# Design review: a minibinder against an alphaproteobacterial ferritin-like protein

The target was a ferritin-like domain-containing protein from Alphaproteobacteria.

Target sequence: MSSTIAWPLSETATSSADLVEPVRRRLAWWVERPKEHARFLNTLSMMEHIGSRKIMVSQTEGPLGREILKHLAEETRHAFFFKKAAETLARRTLEYDAAETLSPASARMYFGRLDANIAAELGPDVDVEIPYLYVSLIVELRAIWTYRLYQEALAARSGSLSLKSILAEEELHLTQMLERLQALNAKPERYVAGFAQMEDVLFRKLWAALETAADGLPVAA

Starting minibinder sequence: MSFGFDFSSPERDLQIAEFIQYYKTHDDEDLLWFFGYLGGKGNDKKMKEVIKKILKAFPDKVKKNRDKLLKLFRKYGQKDLVKEVEKIT

All structures and binding effects described here were computed, not measured.

## The N-terminal loop and the face of helix 1

The first design carried p.Phe3Trp and was predicted to bind more tightly than the starting sequence. In the binder's N-terminal loop, Phe3 had rested against target residues Ile50, Gly51, Lys54, Phe111, Asp115 and Val135. Tryptophan gave up Ile50 and Gly51, kept the others, reached Tyr132 and Ser136, and added a backbone hydrogen bond to Asp115. The larger indole probably covered this partly hydrophobic site better. The substitution was carried forward into the parent sequence, the best design at each stage and the basis for the next comparison.

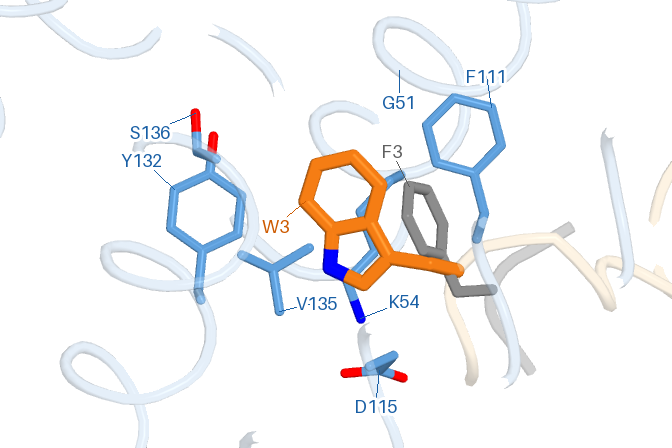
The p.Phe3Trp substitution, with the old side chain in gray, the new one in orange and target residues including Lys54, Phe111, Asp115, Tyr132 and Val135 in blue. Here and below, any dashes link polar atoms that lie close in one sampled model; the description keeps to bonds found in a majority of the models.

In helix 1, p.Gln15Asp was predicted to be severely damaging. Binder Gln15 had lain against target Arg108, whereas the variant could not be placed reliably on the target. An acid near an arginine might look complementary, but aspartate is shorter than glutamine and lacks its amide. Either difference could have mattered, although without a dependable structure the cause remained uncertain. Gln15 was retained.

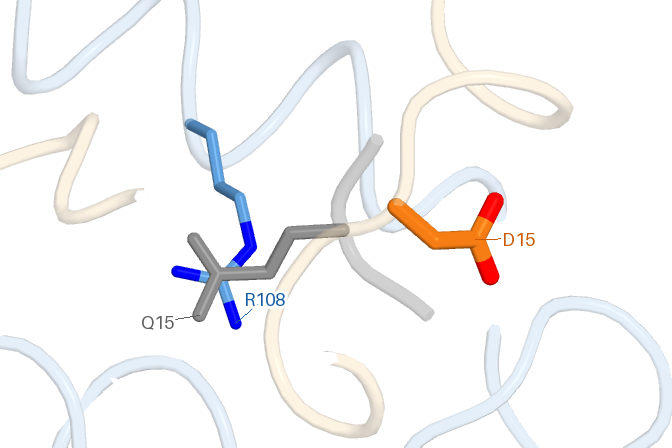
The p.Gln15Asp substitution beside target Arg108.

With p.Glu18Gly, predicted binding was essentially unchanged. Binder Glu18, also in helix 1, had leaned on target Pro104, while glycine only grazed Ala105. Removing the entire side chain at so little cost suggested that its contact contributed little overall. The parent sequence kept Glu18.

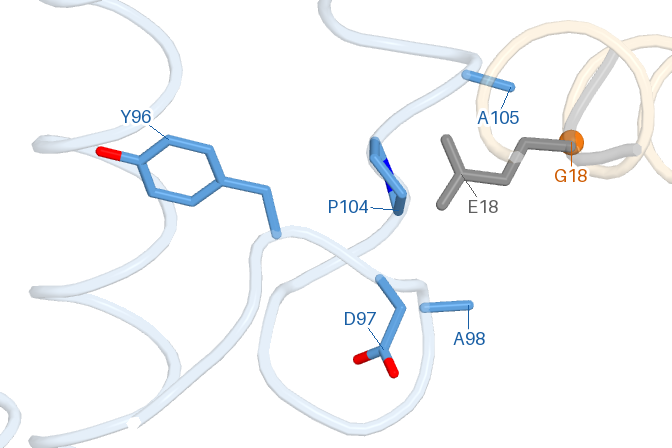
The p.Glu18Gly substitution with target Tyr96, Asp97, Ala98, Pro104 and Ala105.

## Around target Met109 and Arg113

The helix 2 substitution p.Asp30Ser was predicted to be tolerated, with no clear gain or loss. The salt bridge from binder Asp30 to target Arg113 became a hydrogen bond from serine to the same residue. A neutral polar partner apparently served the arginine about as well as a charged one. Asp30 stayed in place.

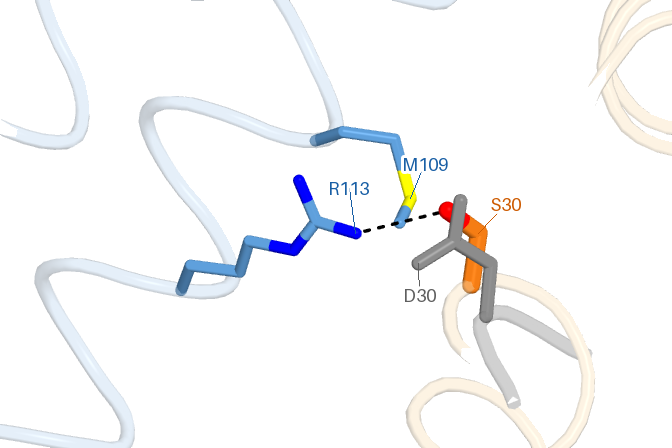
The p.Asp30Ser substitution near target Met109 and Arg113.

The design with p.Tyr23Phe was predicted to bind far more tightly than the parent sequence. This helix 1 ring sat against target Met109 with or without its hydroxyl. Elsewhere, binder Phe5 gained contact with target Arg108 and binder Tyr37 with target Gly112, while binder Trp3 lost its backbone hydrogen bond to target Asp115.

Burying a hydroxyl without a good partner is costly, so a purely nonpolar ring may have suited the methionine's surroundings and let neighboring side chains settle. That was an inference, since the unchanged contact at position 23 did not explain so large an effect. Phe23 joined Trp3 in the parent sequence.

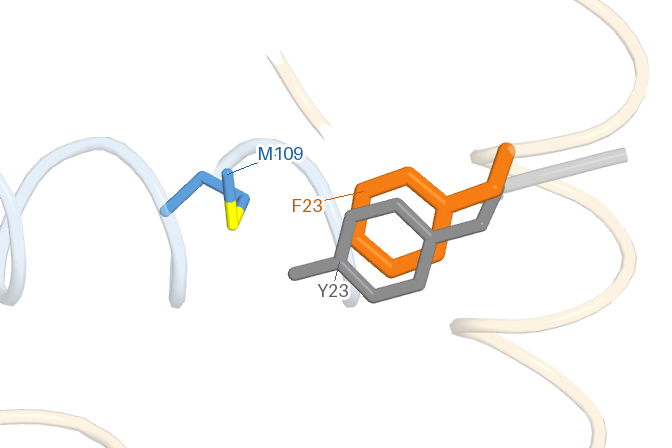
The p.Tyr23Phe substitution next to target Met109.

## Helix 1 from target Asp97 to Ala105

For p.Leu14Ser, predicted binding stayed about level. Binder Leu14 had contacted Asp97 in a target loop, and the smaller serine made only a glancing approach to it. The bulk of leucine therefore seemed dispensable here, but serine offered no advantage and was not adopted.

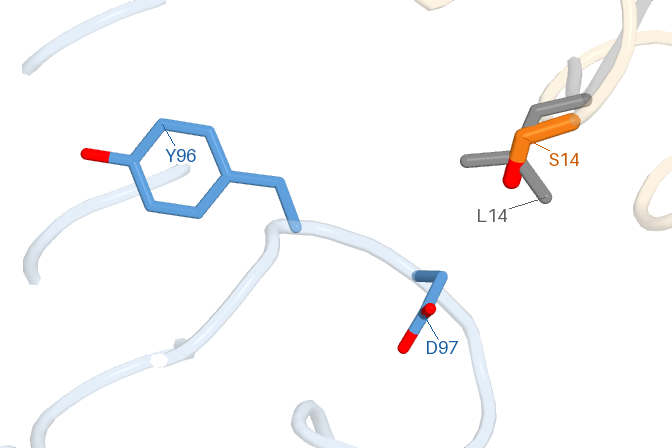
The p.Leu14Ser substitution with target Tyr96 and Asp97.

Further along helix 1, p.Phe19Leu was computed to be favorable. Binder Phe19 had touched target Ala105, Arg108 and Met109, whereas leucine scarcely reached Ala105. Binder Phe5 also lost its contact with target Gly112. These losses did not account for the improvement. A smaller hydrophobic side chain may have eased crowding among the binder's aromatic residues, but that remained speculation. Leu19 was carried forward alongside Trp3 and Phe23.

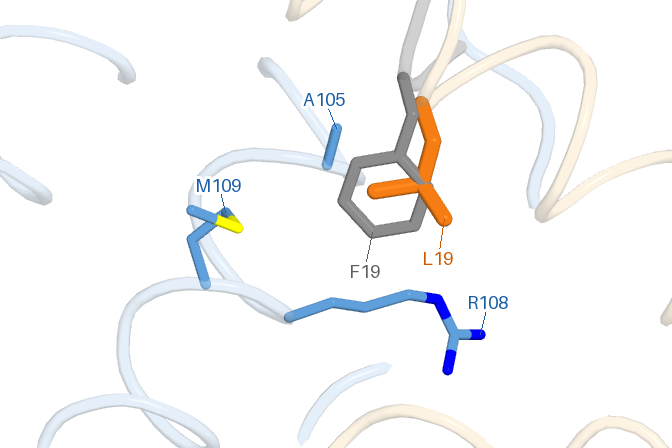
The p.Phe19Leu substitution with target Ala105, Arg108 and Met109.

## Tyrosines along the target helix

In helix 2, p.Tyr37Trp was predicted to weaken binding greatly. Binder Tyr37 had lain across target Gly112 and Ala116 while hydrogen bonding to Asp115. Tryptophan only skimmed those small residues and lost the hydrogen bond, and the salt bridge from binder Lys41 to target Asp115 disappeared too.

New contacts elsewhere, from binder Trp3, Leu19 and Asp30 to target Gly51, Met109 and Lys205 respectively, did not compensate. The indole apparently could not reproduce tyrosine's combination of a close-lying ring and a well-placed hydroxyl. The parent sequence kept Tyr37.

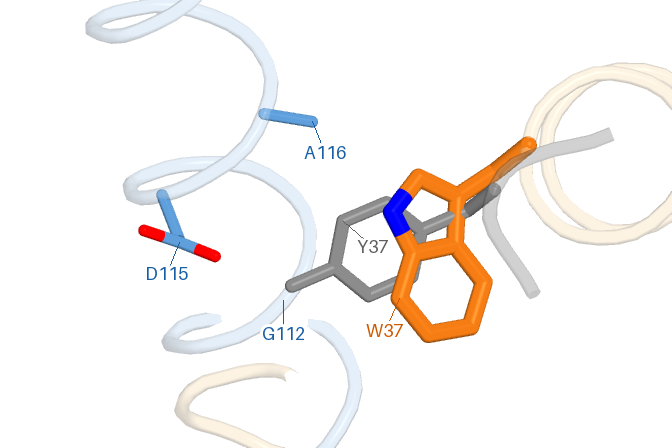
The p.Tyr37Trp substitution with target Gly112, Asp115 and Ala116.

The p.Tyr22Ile substitution was computed to be strongly unfavorable. From helix 1, binder Tyr22 had covered target Ala105, Ser106 and Met109. No trustworthy bound arrangement emerged for the variant, so its contacts could not be compared. Isoleucine is hydrophobic but shorter and branched near the backbone, and it plausibly failed to span the surface that the flat ring had covered. The substitution was dropped.

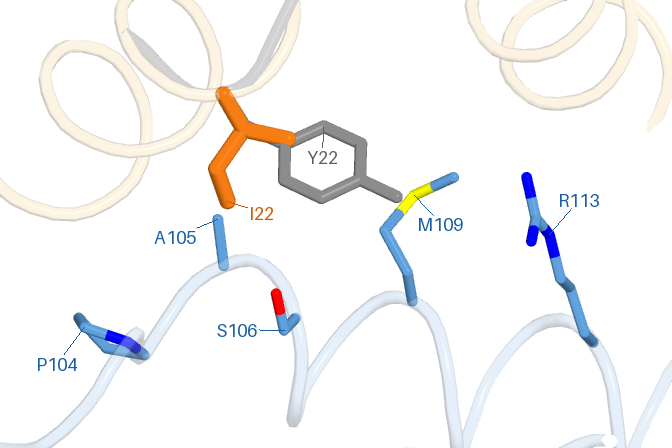
The p.Tyr22Ile variant laid onto the pose of the parent sequence, with target residues including Ala105, Ser106 and Met109.

With p.Tyr37Glu, predicted binding was sharply reduced. Glutamate still met target Ala116 but lost tyrosine's contact with Gly112 and its hydrogen bond to Asp115. Binder Lys41 again lost its salt bridge to target Asp115, although binder Asp30 gained one to target Lys205. Loss of the phenol ring was a likely cause, perhaps compounded by placing a negative charge near the target's aspartate. This design was set aside.

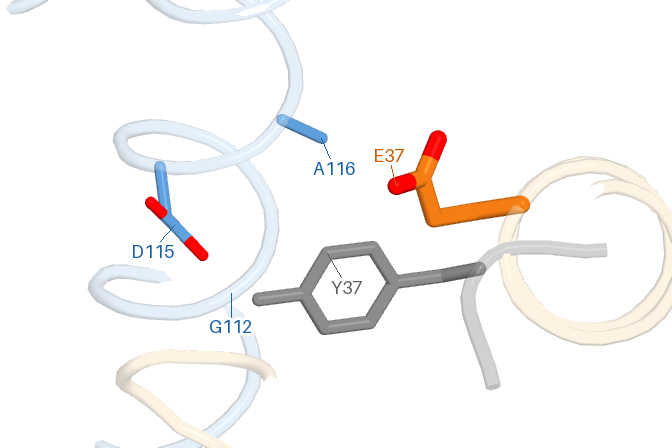
The p.Tyr37Glu substitution beside target Gly112, Asp115 and Ala116.

## Charges at target Asp97, Arg53 and Asp115

The design carrying p.Leu14Glu was predicted to bind more weakly. In the parent sequence at this stage, Leu14 rested against target Tyr96 and Asp97, whereas glutamate found no lasting partner. Binder Asp6 gained packing against target Arg53, and the bridge from binder Lys41 to target Asp115 was lost. Because serine had been tolerated at position 14, repulsion from target Asp97 was a more plausible explanation than the loss of leucine alone, though serine had been tested before Leu19 was adopted. Leu14 was retained.

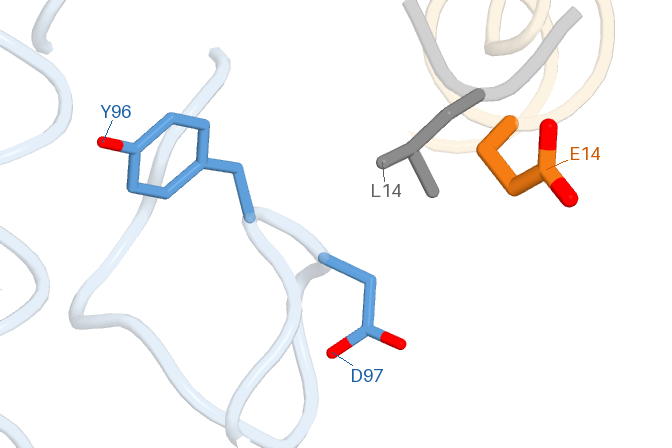
The p.Leu14Glu substitution near target Tyr96 and Asp97.

In the N-terminal loop, p.Asp6Gln was computed to be unfavorable. Binder Asp6 had formed a salt bridge with target Arg53. Glutamine remained against the arginine but could not pair with its charge. The negative charge thus appeared to matter more here than at binder position 30, and Asp6 was kept.

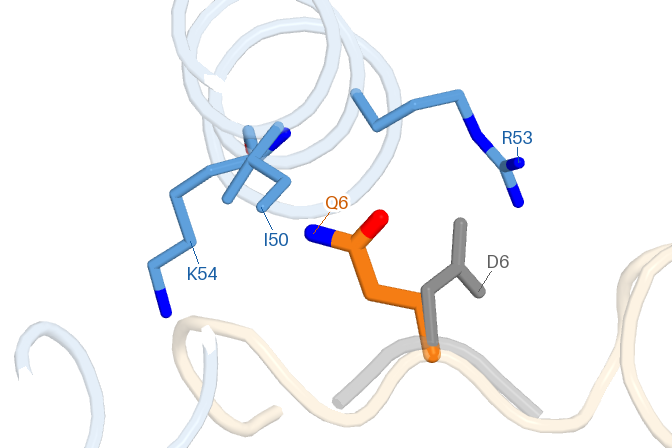
The p.Asp6Gln substitution with target Ile50, Arg53 and Lys54.

The p.Tyr37Arg substitution was predicted to be highly damaging. Arginine formed a salt bridge with target Asp115 and kept contact with Ala116, but it no longer covered Gly112, and binder Lys41 lost its own bridge to Asp115. A complementary charge was evidently insufficient. Taken with the tryptophan and glutamate designs, this suggested that the site favored tyrosine's particular shape and hydroxyl, which also left room for Lys41 to engage. Tyr37 remained in the parent sequence.

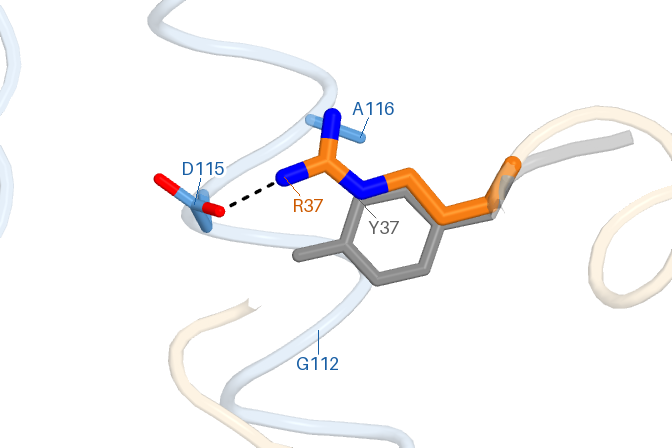
The p.Tyr37Arg substitution next to target Gly112, Asp115 and Ala116.

## The tryptophan sites and the N-terminal loop

With p.Trp3Arg, the binder was predicted to bind much more weakly. Arginine retained tryptophan's contacts with target Lys54, Phe111, Asp115 and Val135 but not Tyr132. Binder Tyr37 also lost target Gly112, and binder Lys41 lost its bridge to target Asp115. A flexible, charged side chain was probably a poor replacement for an aromatic ring at this partly nonpolar site, especially beside a lysine. Trp3 was retained.

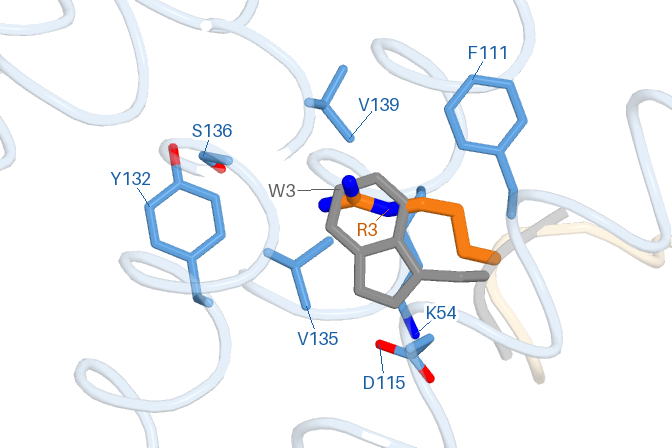
The p.Trp3Arg substitution among target residues including Lys54, Phe111, Asp115, Tyr132 and Val135.

In helix 2, p.Trp33Gln was predicted to weaken binding by a wide margin. Binder Trp33 had stretched over target Met109, Gly112 and Arg113, while glutamine offered only a hydrogen bond to Arg113. An added contact between binder Trp3 and target Ser136 did not offset the loss. Glycine leaves a shallow hollow on a helix surface, and the broad indole likely covered this one in a way that a slender amide could not. The parent sequence kept Trp33.

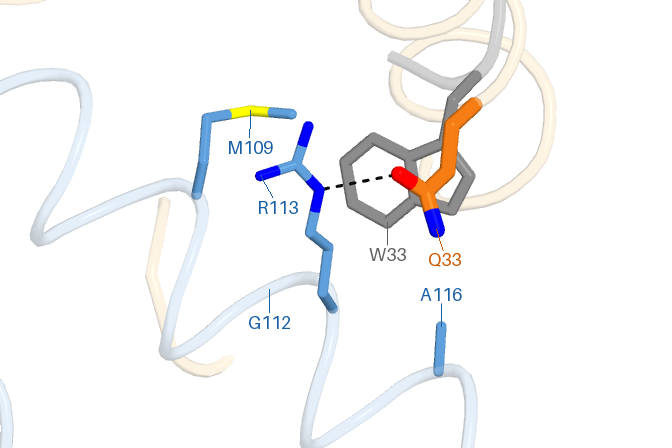
The p.Trp33Gln substitution with target Met109, Gly112, Arg113 and Ala116.

The loop substitution p.Ser8Gln left predicted binding about the same. Both side chains made only marginal contact with target Arg53. Elsewhere, binder Thr25 gained a main-chain hydrogen bond with target Ala221, and binder His26 settled against that same C-terminal residue, with no evident benefit. The substitution was not carried forward.

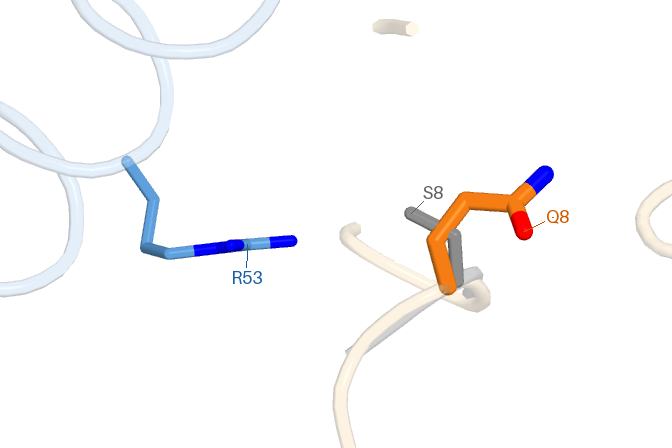
The p.Ser8Gln substitution near target Arg53.

## The whole interface

The best design overall was p.Phe3Trp/p.Phe19Leu/p.Tyr23Phe. It was predicted to bind far more tightly than the starting sequence, and its interface was modelled with confidence.

Final minibinder sequence: MSWGFDFSSPERDLQIAELIQYFKTHDDEDLLWFFGYLGGKGNDKKMKEVIKKILKAFPDKVKKNRDKLLKLFRKYGQKDLVKEVEKIT

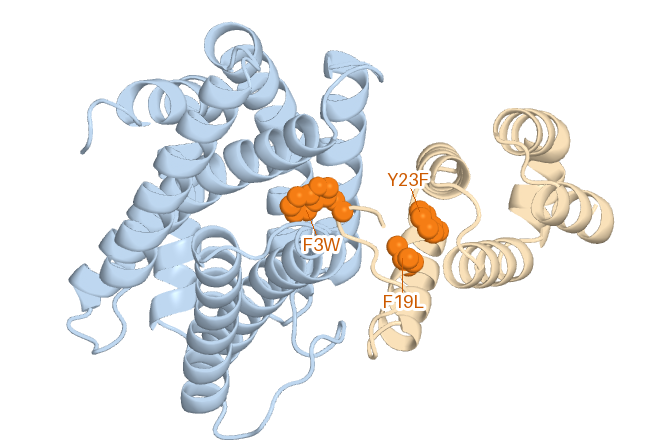
The final complex, with the target in pale blue, the binder in pale orange and the side chains changed by p.Phe3Trp/p.Phe19Leu/p.Tyr23Phe as orange spheres.

The predictions favored an interface carried by aromatic side chains. Binder position 3 did best with tryptophan against target Phe111, Tyr132 and Val135. Binder Tyr22 and Trp33 covered the target helix from Ala105 to Arg113, and binder Tyr37 combined a ring over target Gly112 and Ala116 with a hydrogen bond to Asp115. Near target Met109, the models preferred phenylalanine to tyrosine at binder position 23 and leucine to phenylalanine at position 19.

Among the binder's polar residues, the predictions favored keeping Asp6 opposite target Arg53 and Gln15 against target Arg108. The bridge from binder Lys41 to target Asp115 vanished in several designs predicted to bind more weakly, but it was never tested alone. Binder positions 8, 14, 18 and 30 looked more permissive, accepting glutamine, serine, glycine and serine respectively.

The computed results argued against acids at binder positions 14 and 15, removal of the charge at position 6, nonaromatic replacements at positions 3, 22 and 33, and exchanging Tyr37 for a larger ring or a charge of either sign.